# A minibinder against a bacterial DJ-1/PfpI domain-containing protein

The binder covered a surface of this bacterial DJ-1/PfpI domain-containing protein that ran from a largely nonpolar helical face, across exposed strand residues, to an edge of charged loops. The 69-residue starting design lay along it by way of its second helix. All structures were modeled, so every effect on binding is a prediction rather than a measurement.

Target sequence: MNKKIFVMLANGFELIEAMSPVDVLRRAGLNVVTVSTMENTLEVESAQKVKVVADINISDINVGEGVMVVIPGGFPGYVNLRSDSRVVEIVKEYLNSNDKFVGAICGGPTTLGINGLIGDYKFTCHTSVKEEMASEKYEHKDVVVDRNLITSPGAGKSVEFGLALASVFVDEATITKVKKGMELI

Starting binder sequence: MVEKIKKLPKRTRKAIEKAIKRGKLVAEVKLGIILGRLEHALKHAKDPEKLRQVYDAHKAVLDAIQAAQ

Predicted starting complex, target first:
Amino acid sequence: MNKKIFVMLANGFELIEAMSPVDVLRRAGLNVVTVSTMENTLEVESAQKVKVVADINISDINVGEGVMVVIPGGFPGYVNLRSDSRVVEIVKEYLNSNDKFVGAICGGPTTLGINGLIGDYKFTCHTSVKEEMASEKYEHKDVVVDRNLITSPGAGKSVEFGLALASVFVDEATITKVKKGMELI
Amino acid sequence: MVEKIKKLPKRTRKAIEKAIKRGKLVAEVKLGIILGRLEHALKHAKDPEKLRQVYDAHKAVLDAIQAAQ
């Protein structure tokens, strides 16, 4: 599969929550593209004050080339993402597609919650943002998969989140190889 | 749980066996996708009885996988 997986980055992103999916998905052989939502720059600073250079700026994104969009948490990263209409429109488009997926972790699910996109989807999130989701469909689990929405509660589950995202596209032999390479088994 | 699986149609039992052989995580994720679609479809179904049976069969597989962990 040559379709792209977009990992959206705004200043204040959670370092572990963004980089773990990138690492795991790339180990799985998937085409991951990190996307800066910062104006006129590829440099994005994490909430932990680590600067990364994104692969592209959102102004250069081709949403039709994507199969999945991933929304990390981190304060104020998830606030910056959920208030960016360009990010919200991509999430909305992928949710409405039968063959595209949305992954969101920690505060990232509030991109759906505060923008009227959560509907009747089951989800998880960081407990601190549960009330902002405006939905009773919260599940206290490490990963929740419902249709094309995959969610996880936070940084400590980020590798498991990445493995669940990869499992949409790759077989169990590939998942096992990734786990062994990362010393998870 | 094995007893519940034995009562299912032959084609459903074969699908369960295949999912277990694929491994747990991929099967779990694929079942989450499918069960979500079936649950959503059931809310709008004119003839829900057969769709409910398909849902229950897939749910039994997911429950078996999760219980094995």
């Amino acid at each position: 599969m040559n379709k792209k997986i977009f990992v959206m980055l705004a200043n204040g992103f959670e370092l572990i929550e963004a980089m773990s999916p990138v690492d795991v998905l790339r180990r799985a052989g998937l085409n991951v593209v990190t996307v800066s939502t910062m104006e006129n720059t590829l440099e994005v600073e994490s909430a932990q004050k680590v600067k990364v250079v994104a692969d592209i700026n959102i102004s250069d994104i081709n949403v039709g080339e994507g199969v999945m969009v991933v929304i990390p948490g981190g304060f104020p990263g998830y606030v910056n993402l959920r208030s960016d209409s360009r990010v919200v429109e991509i999430v909305k488009e992928y949710l409405n597609s039968n063959d595209k997926f949305v992954g969101a972790i920690c505060g990232g699910p509030t991109t759906l919650g505060i923008n009227g996109l959560i509907g009747d989807y089951k989800f998880t999130c960081h407990t601190s943002v549960k009330e902002e989701m405006a939905s009773e469909k919260y599940e206290h689990k490490d990963v929740v998969v419902d249709r094309n929405l995959i969610t996880s509660p936070g940084a400590g589950k980020s590798v498991e989140f990445g493995l669940a995202l990869a499992s949409v596209f790759v077989d169990e032999a590939t998942i096992t190889k990734v786990k062994k390479g990362m010393e998870l088994i | 749980m094995v007893e519940k699986i034995k009562k299912l149609p032959k084609r459903t039992r074969k699908a369960i066996e295949k999912a277990i052989k694929r491994g747990k995580l991929v099967a779990e994720v694929k079942l989450g996708i499918i069960l979500g679609r079936l649950e959503h479809a059931l809310k709008h179904a004119k003839d829900p009885e057969k769709l409910r049976q398909v849902y229950d069969a897939h749910k039994a597989v997911l429950d078996a996988i999760q219980a094995a962990q």

Each design was made from the best so far, the incumbent, and compared with it. Mutations always refer to the binder.

## The helical face and the binder's periphery

Leu25→Tyr was evaluated for its effect on binding, and the prediction was unfavorable. In the binder's second helix, Leu25 had rested against target Leu163. Tyrosine kept that contact, reached Ser167 and Ile175, and hydrogen-bonded to the backbone of Glu160 and Ala164. The added contacts did not explain the loss, although burying a large polar ring may have carried a cost.

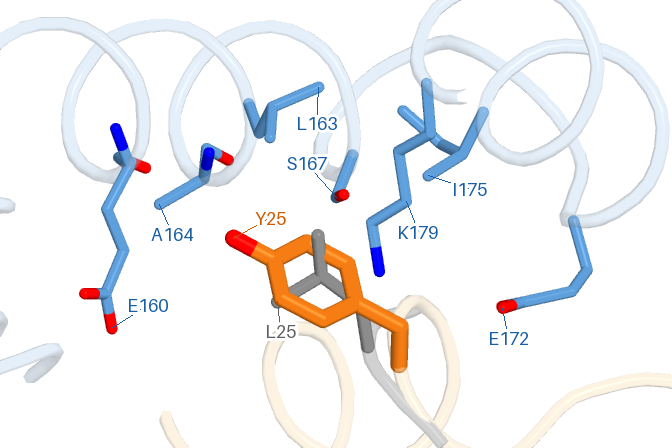
Leu25→Tyr near target Leu163, Ser167 and Ile175, with the old side chain gray, the new one orange and target residues blue. Here and below, any dashes link polar atoms that lie close in one sampled model; a bond that most other predictions lack is treated as absent in the text.

Glu49→Ser was predicted to be a neutral change. Neither side chain at this third-helix position engaged the target steadily, and the starting design remained the incumbent.

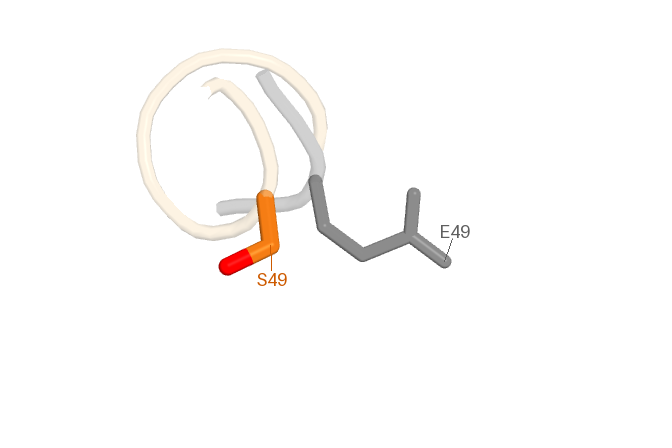
Glu49→Ser, with no target residue close enough to be drawn.

With Leu25→Ile and Val29→Phe in place, predicted binding fell sharply, and the binder could not be placed reliably. Val29 had fitted against target Ala164, Ser167 and Val168. A phenyl ring may have been too large there, but its effect was not separated from that of the β-branched isoleucine.

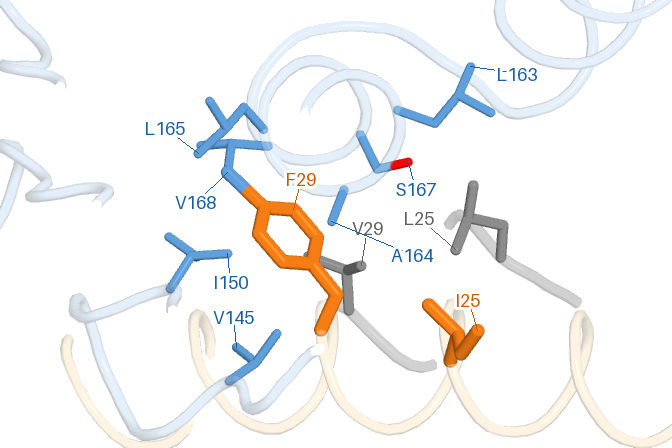
Val29→Phe and Leu25→Ile near target Leu163, Ala164, Ser167 and Val168.

## The charged edge and the Glu172 end

After His40→Tyr and Leu62→Phe, predicted affinity stayed about level, and neither was retained. Tyrosine still lay against target Arg147 but lacked the histidine's hydrogen bond to it, suggesting that this bond was dispensable. Position 62, in the third helix, had no lasting target contact with either residue.

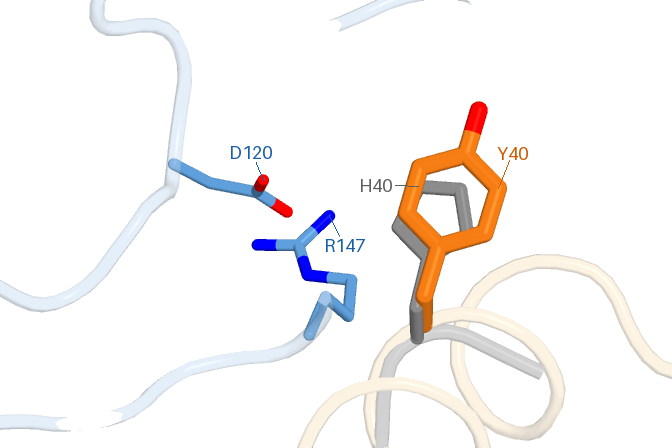
His40→Tyr beside target Asp120 and Arg147.

When Pro9→Arg and Lys24→Leu were introduced, the computed verdict was a large improvement, and this design became the incumbent. Position 9, in the first helix, stayed clear of the target. In the loop before the second helix, Lys24 had only grazed target Glu172, whereas leucine settled against it. Binder Leu25 and Val26 also reached Ile175, and the Ala27 backbone hydrogen-bonded to Glu172, although Lys30 lost its bond to the Val168 backbone. Closer seating of this end of the helix was a plausible cause, but neither mutation was tested alone.

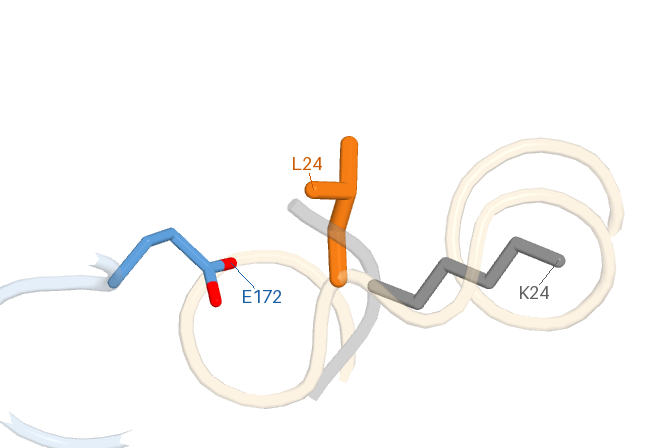
Lys24→Leu beside target Glu172.

Lys43→Arg received a favorable prediction and was carried forward. Lysine, late in the second helix, had formed a salt bridge with target Asp120. Arginine kept the bridge and also lay against the aspartate. Its broad guanidinium group probably suited the carboxylate well enough to offset the nearby positive charges of target Lys137 and Arg147.

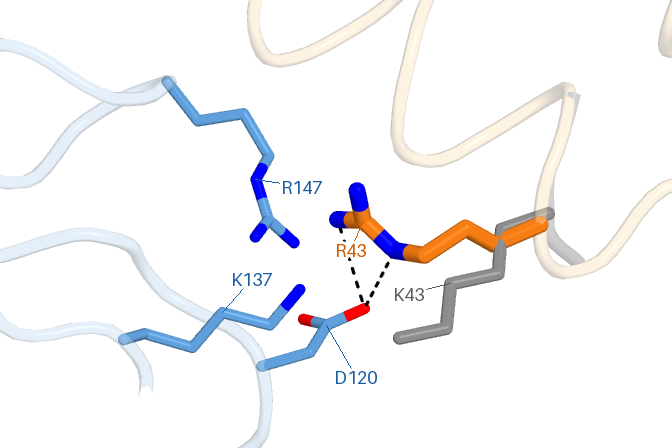
Lys43→Arg among target Asp120, Lys137 and Arg147.

## Along the contact helix

Gly32→Leu was judged probably neutral for predicted binding and was not adopted. Glycine had skimmed target Val145, Asp146 and Arg147, while leucine made a nonpolar contact with Val145. There was evidently room for a side chain, but filling it brought no clear gain.

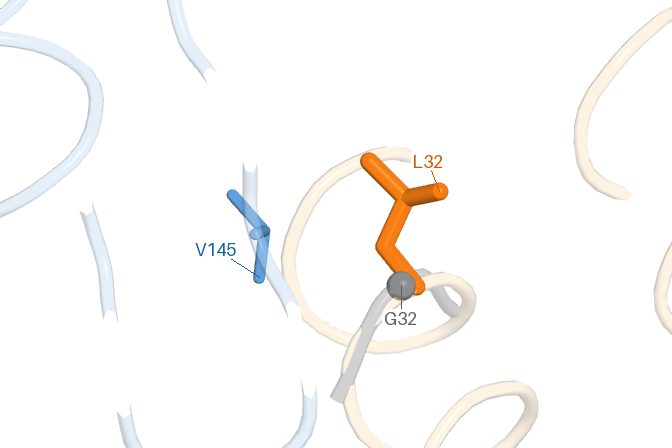
Gly32→Leu beside target Val145.

With Val26→Asn and Ile33→Tyr in place, modeled binding dropped steeply. Asparagine gave up the valine's packing against target Ser167 and Ile175, hydrogen-bonding instead to the backbone of Ser167 and Val170. Tyrosine kept the isoleucine's contacts with Phe101 and Arg147 but exchanged Val168 for Asn148. Both mutations put polar groups where aliphatic ones had sat, and either could have been responsible.

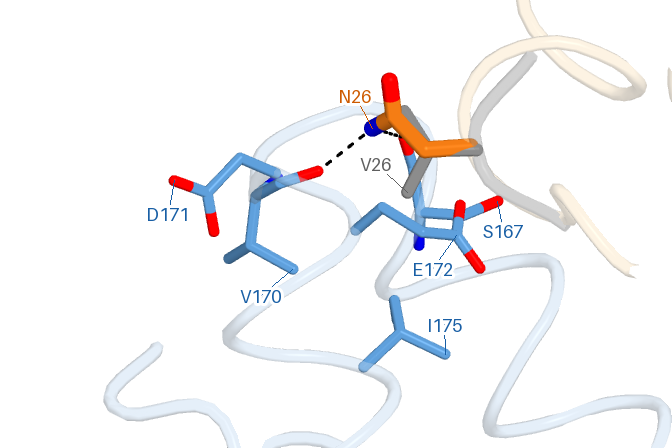
Val26→Asn near target Ser167, Val170, Glu172 and Ile175.

After Leu25→Ile, His40→Tyr and Arg43→Lys, predicted affinity was below the incumbent's. Isoleucine preserved the contacts with target Leu163 and Ile175, and tyrosine again lost the hydrogen bond to Arg147. This time Lys43 made no salt bridge to Asp120, yet remained near the like-charged Lys137. Because the reversion undid an earlier gain, it was a likely contributor.

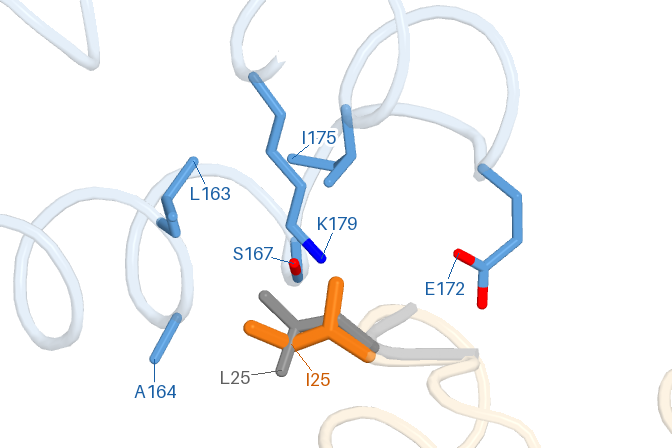
Leu25→Ile near target Leu163, Glu172 and Ile175.

When Ala27→His, Gly32→Val and Gly36→Asn were introduced, the computed verdict was severe impairment, with no dependable binding arrangement. The Ala27 backbone had bonded to target Glu172, and both glycines had faced the region of Asp146 and Arg147. Crowding was possible, as was a helix weakened by valine and asparagine. The earlier tolerance of leucine at position 32 argued against bulk alone being the problem there.

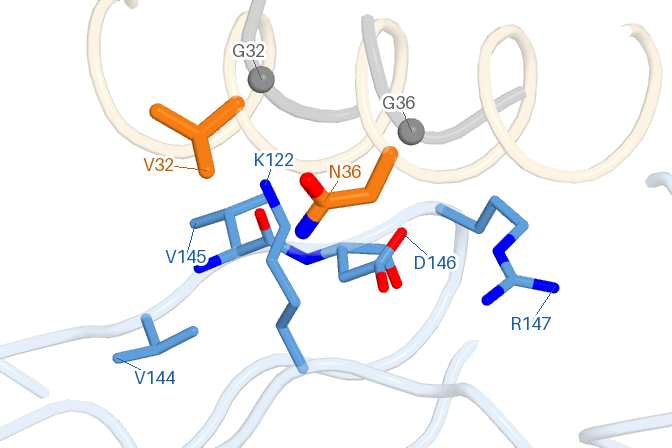
Gly32→Val and Gly36→Asn, overlaid on the earlier design's pose, near target Val145, Asp146 and Arg147.

Arg37→Ser was assessed as neutral for predicted binding and was not kept. Arginine had hydrogen-bonded to the backbone of target Asn98 and lain along Arg147, whereas serine scarcely reached Arg147. Those contacts apparently contributed little overall.

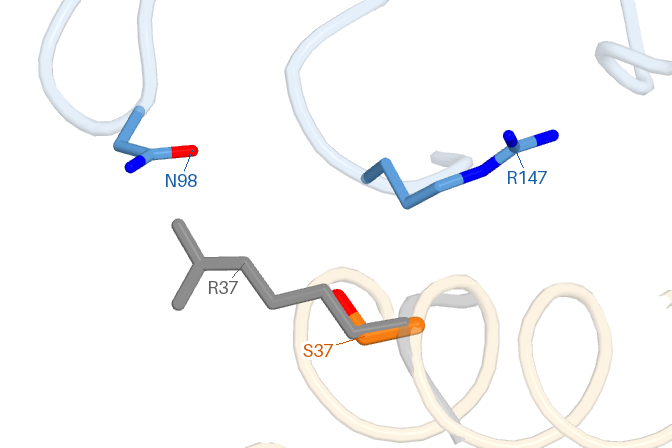
Arg37→Ser near target Asn98 and Arg147.

## The Asp120 loop and the nonpolar contacts

Arg43→Phe gave what was expected to be a weaker binder. The uncharged ring could not form the salt bridge and only brushed target Asp120. Binder His40 gained a hydrogen bond to that aspartate, which seemingly did not compensate.

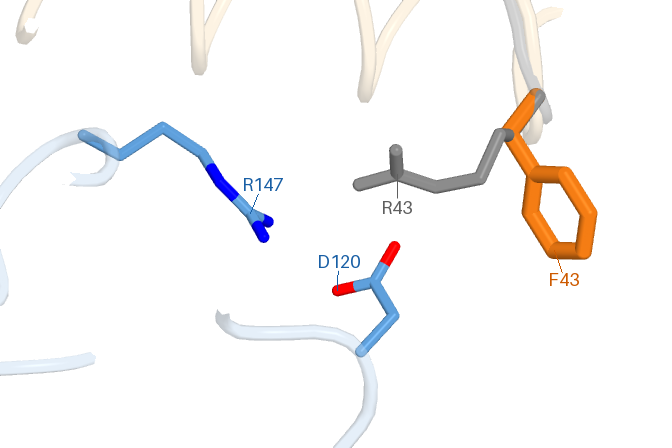
Arg43→Phe near target Asp120 and Arg147.

With Leu25→Ile, Ile33→Leu and Arg37→Lys in place, predicted binding fell substantially. Ile25 kept its backbone bond to target Glu172 but no longer met Leu163 or Ile175. Leu33 retained Phe101 and gained Val145 while losing Arg147 and Val168, and Lys37 lacked the bond to Asn98. Since serine had been tolerated at position 37, poorer fit at 25 or 33 was the likelier cause, even though both remained aliphatic.

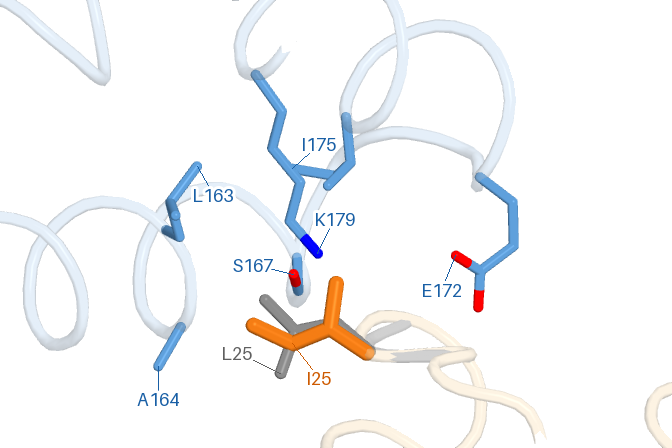
Leu25→Ile near target Leu163, Ser167 and Ile175.

After Leu25→Glu and Arg43→Tyr, predicted affinity was greatly diminished, and modeling found no credible placement. One mutation brought a carboxylate to the nonpolar patch of target Leu163 and Ile175, near the acidic Glu172. The other removed the positive charge facing Asp120. Both ends of the interface may therefore have suffered.

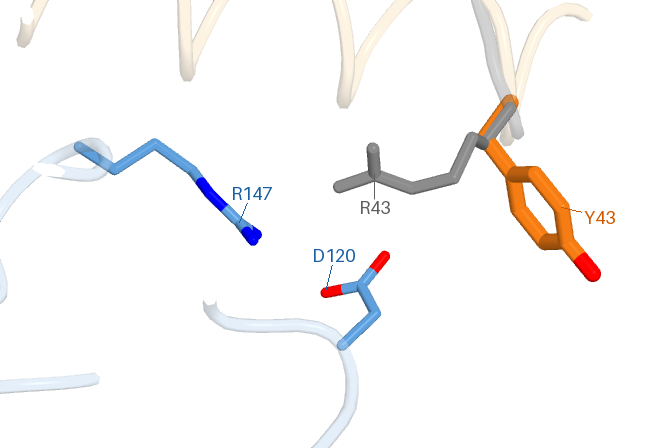
Arg43→Tyr, overlaid on the earlier design's pose, near target Asp120 and Arg147.

When Leu31→Gly, Gly32→Leu and His58→Gln were introduced, the computed verdict was improvement, and this design became the incumbent. Leu32 again met target Val145, while positions 31 and 58 made no steady target contact before or after. Binder Arg43 lost its packing against Asp120 but kept the salt bridge, and was no longer near Lys137. Gly32→Leu alone had been neutral, so the gain presumably required at least one of the other mutations, for reasons the contacts did not reveal.

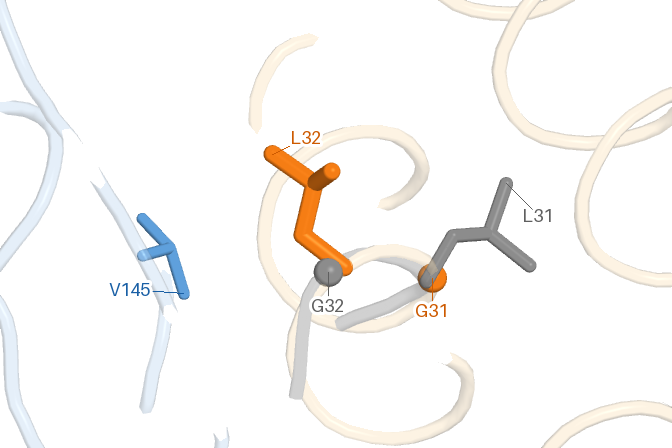
Gly32→Leu and Leu31→Gly, with target Val145.

Leu25→Arg, Val26→Leu and Glu39→Asp were evaluated together, and the prediction was strongly unfavorable, with no trustworthy model of the complex. Arginine put a charge where leucine had met target Leu163 and Ile175. Leu26 enlarged a side chain nestled among Ser167, Asp171, Glu172 and Ile175, and Asp39 shortened the one that had formed a salt bridge with Lys122. Their separate effects were not resolved.

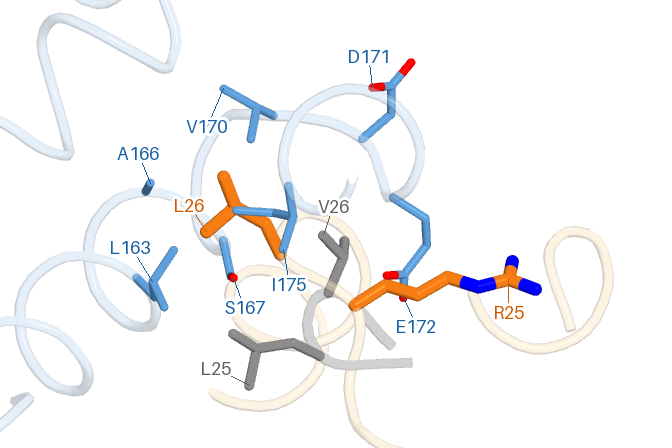
Val26→Leu and Leu25→Arg, overlaid on the earlier design's pose, near target Leu163, Ser167, Glu172 and Ile175.

## The interface as a whole

The best design carried Pro9→Arg, Lys24→Leu, Leu31→Gly, Gly32→Leu, Lys43→Arg and His58→Gln. It was predicted to bind far better than the starting design, and its interface was modeled with confidence.

Final binder sequence: MVEKIKKLRKRTRKAIEKAIKRGLLVAEVKGLIILGRLEHALRHAKDPEKLRQVYDAQKAVLDAIQAAQ

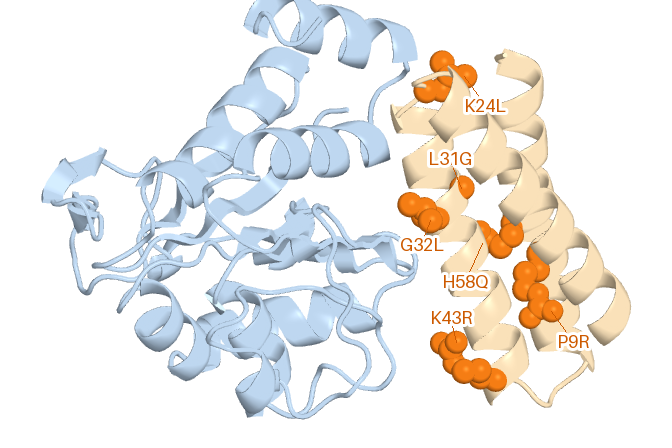
The final complex, with the target pale blue, the binder pale orange and side chains that differ from the start as orange spheres.

The predictions favored a helix held by aliphatic side chains at one end and by charge pairing at the other. Binder Leu24 lay against target Glu172, which also hydrogen-bonded to the backbone of binder residues 25 to 27. Leu25 covered target Leu163 and Ile175, Val26 and Val29 flanked Ser167, and Ile33 met Phe101, Arg147 and Val168. At the charged edge, arginine was preferred at position 43 opposite target Asp120, accompanied in the final model by a His44 hydrogen bond to Asp120 and a Glu39 salt bridge to Lys122. Binder positions 37, 40 and 49 appeared more tolerant, and position 32 accepted leucine against target Val145.

The predictions disfavored aromatic residues at position 43 and tyrosine at 25. Every design that replaced Leu25, Val26, Val29 or Ile33 was predicted to bind less well, even with conservative substitutions, although most carried several mutations. The safest reading was to preserve the shape of these side chains and to avoid adding charge, polarity or bulk to them.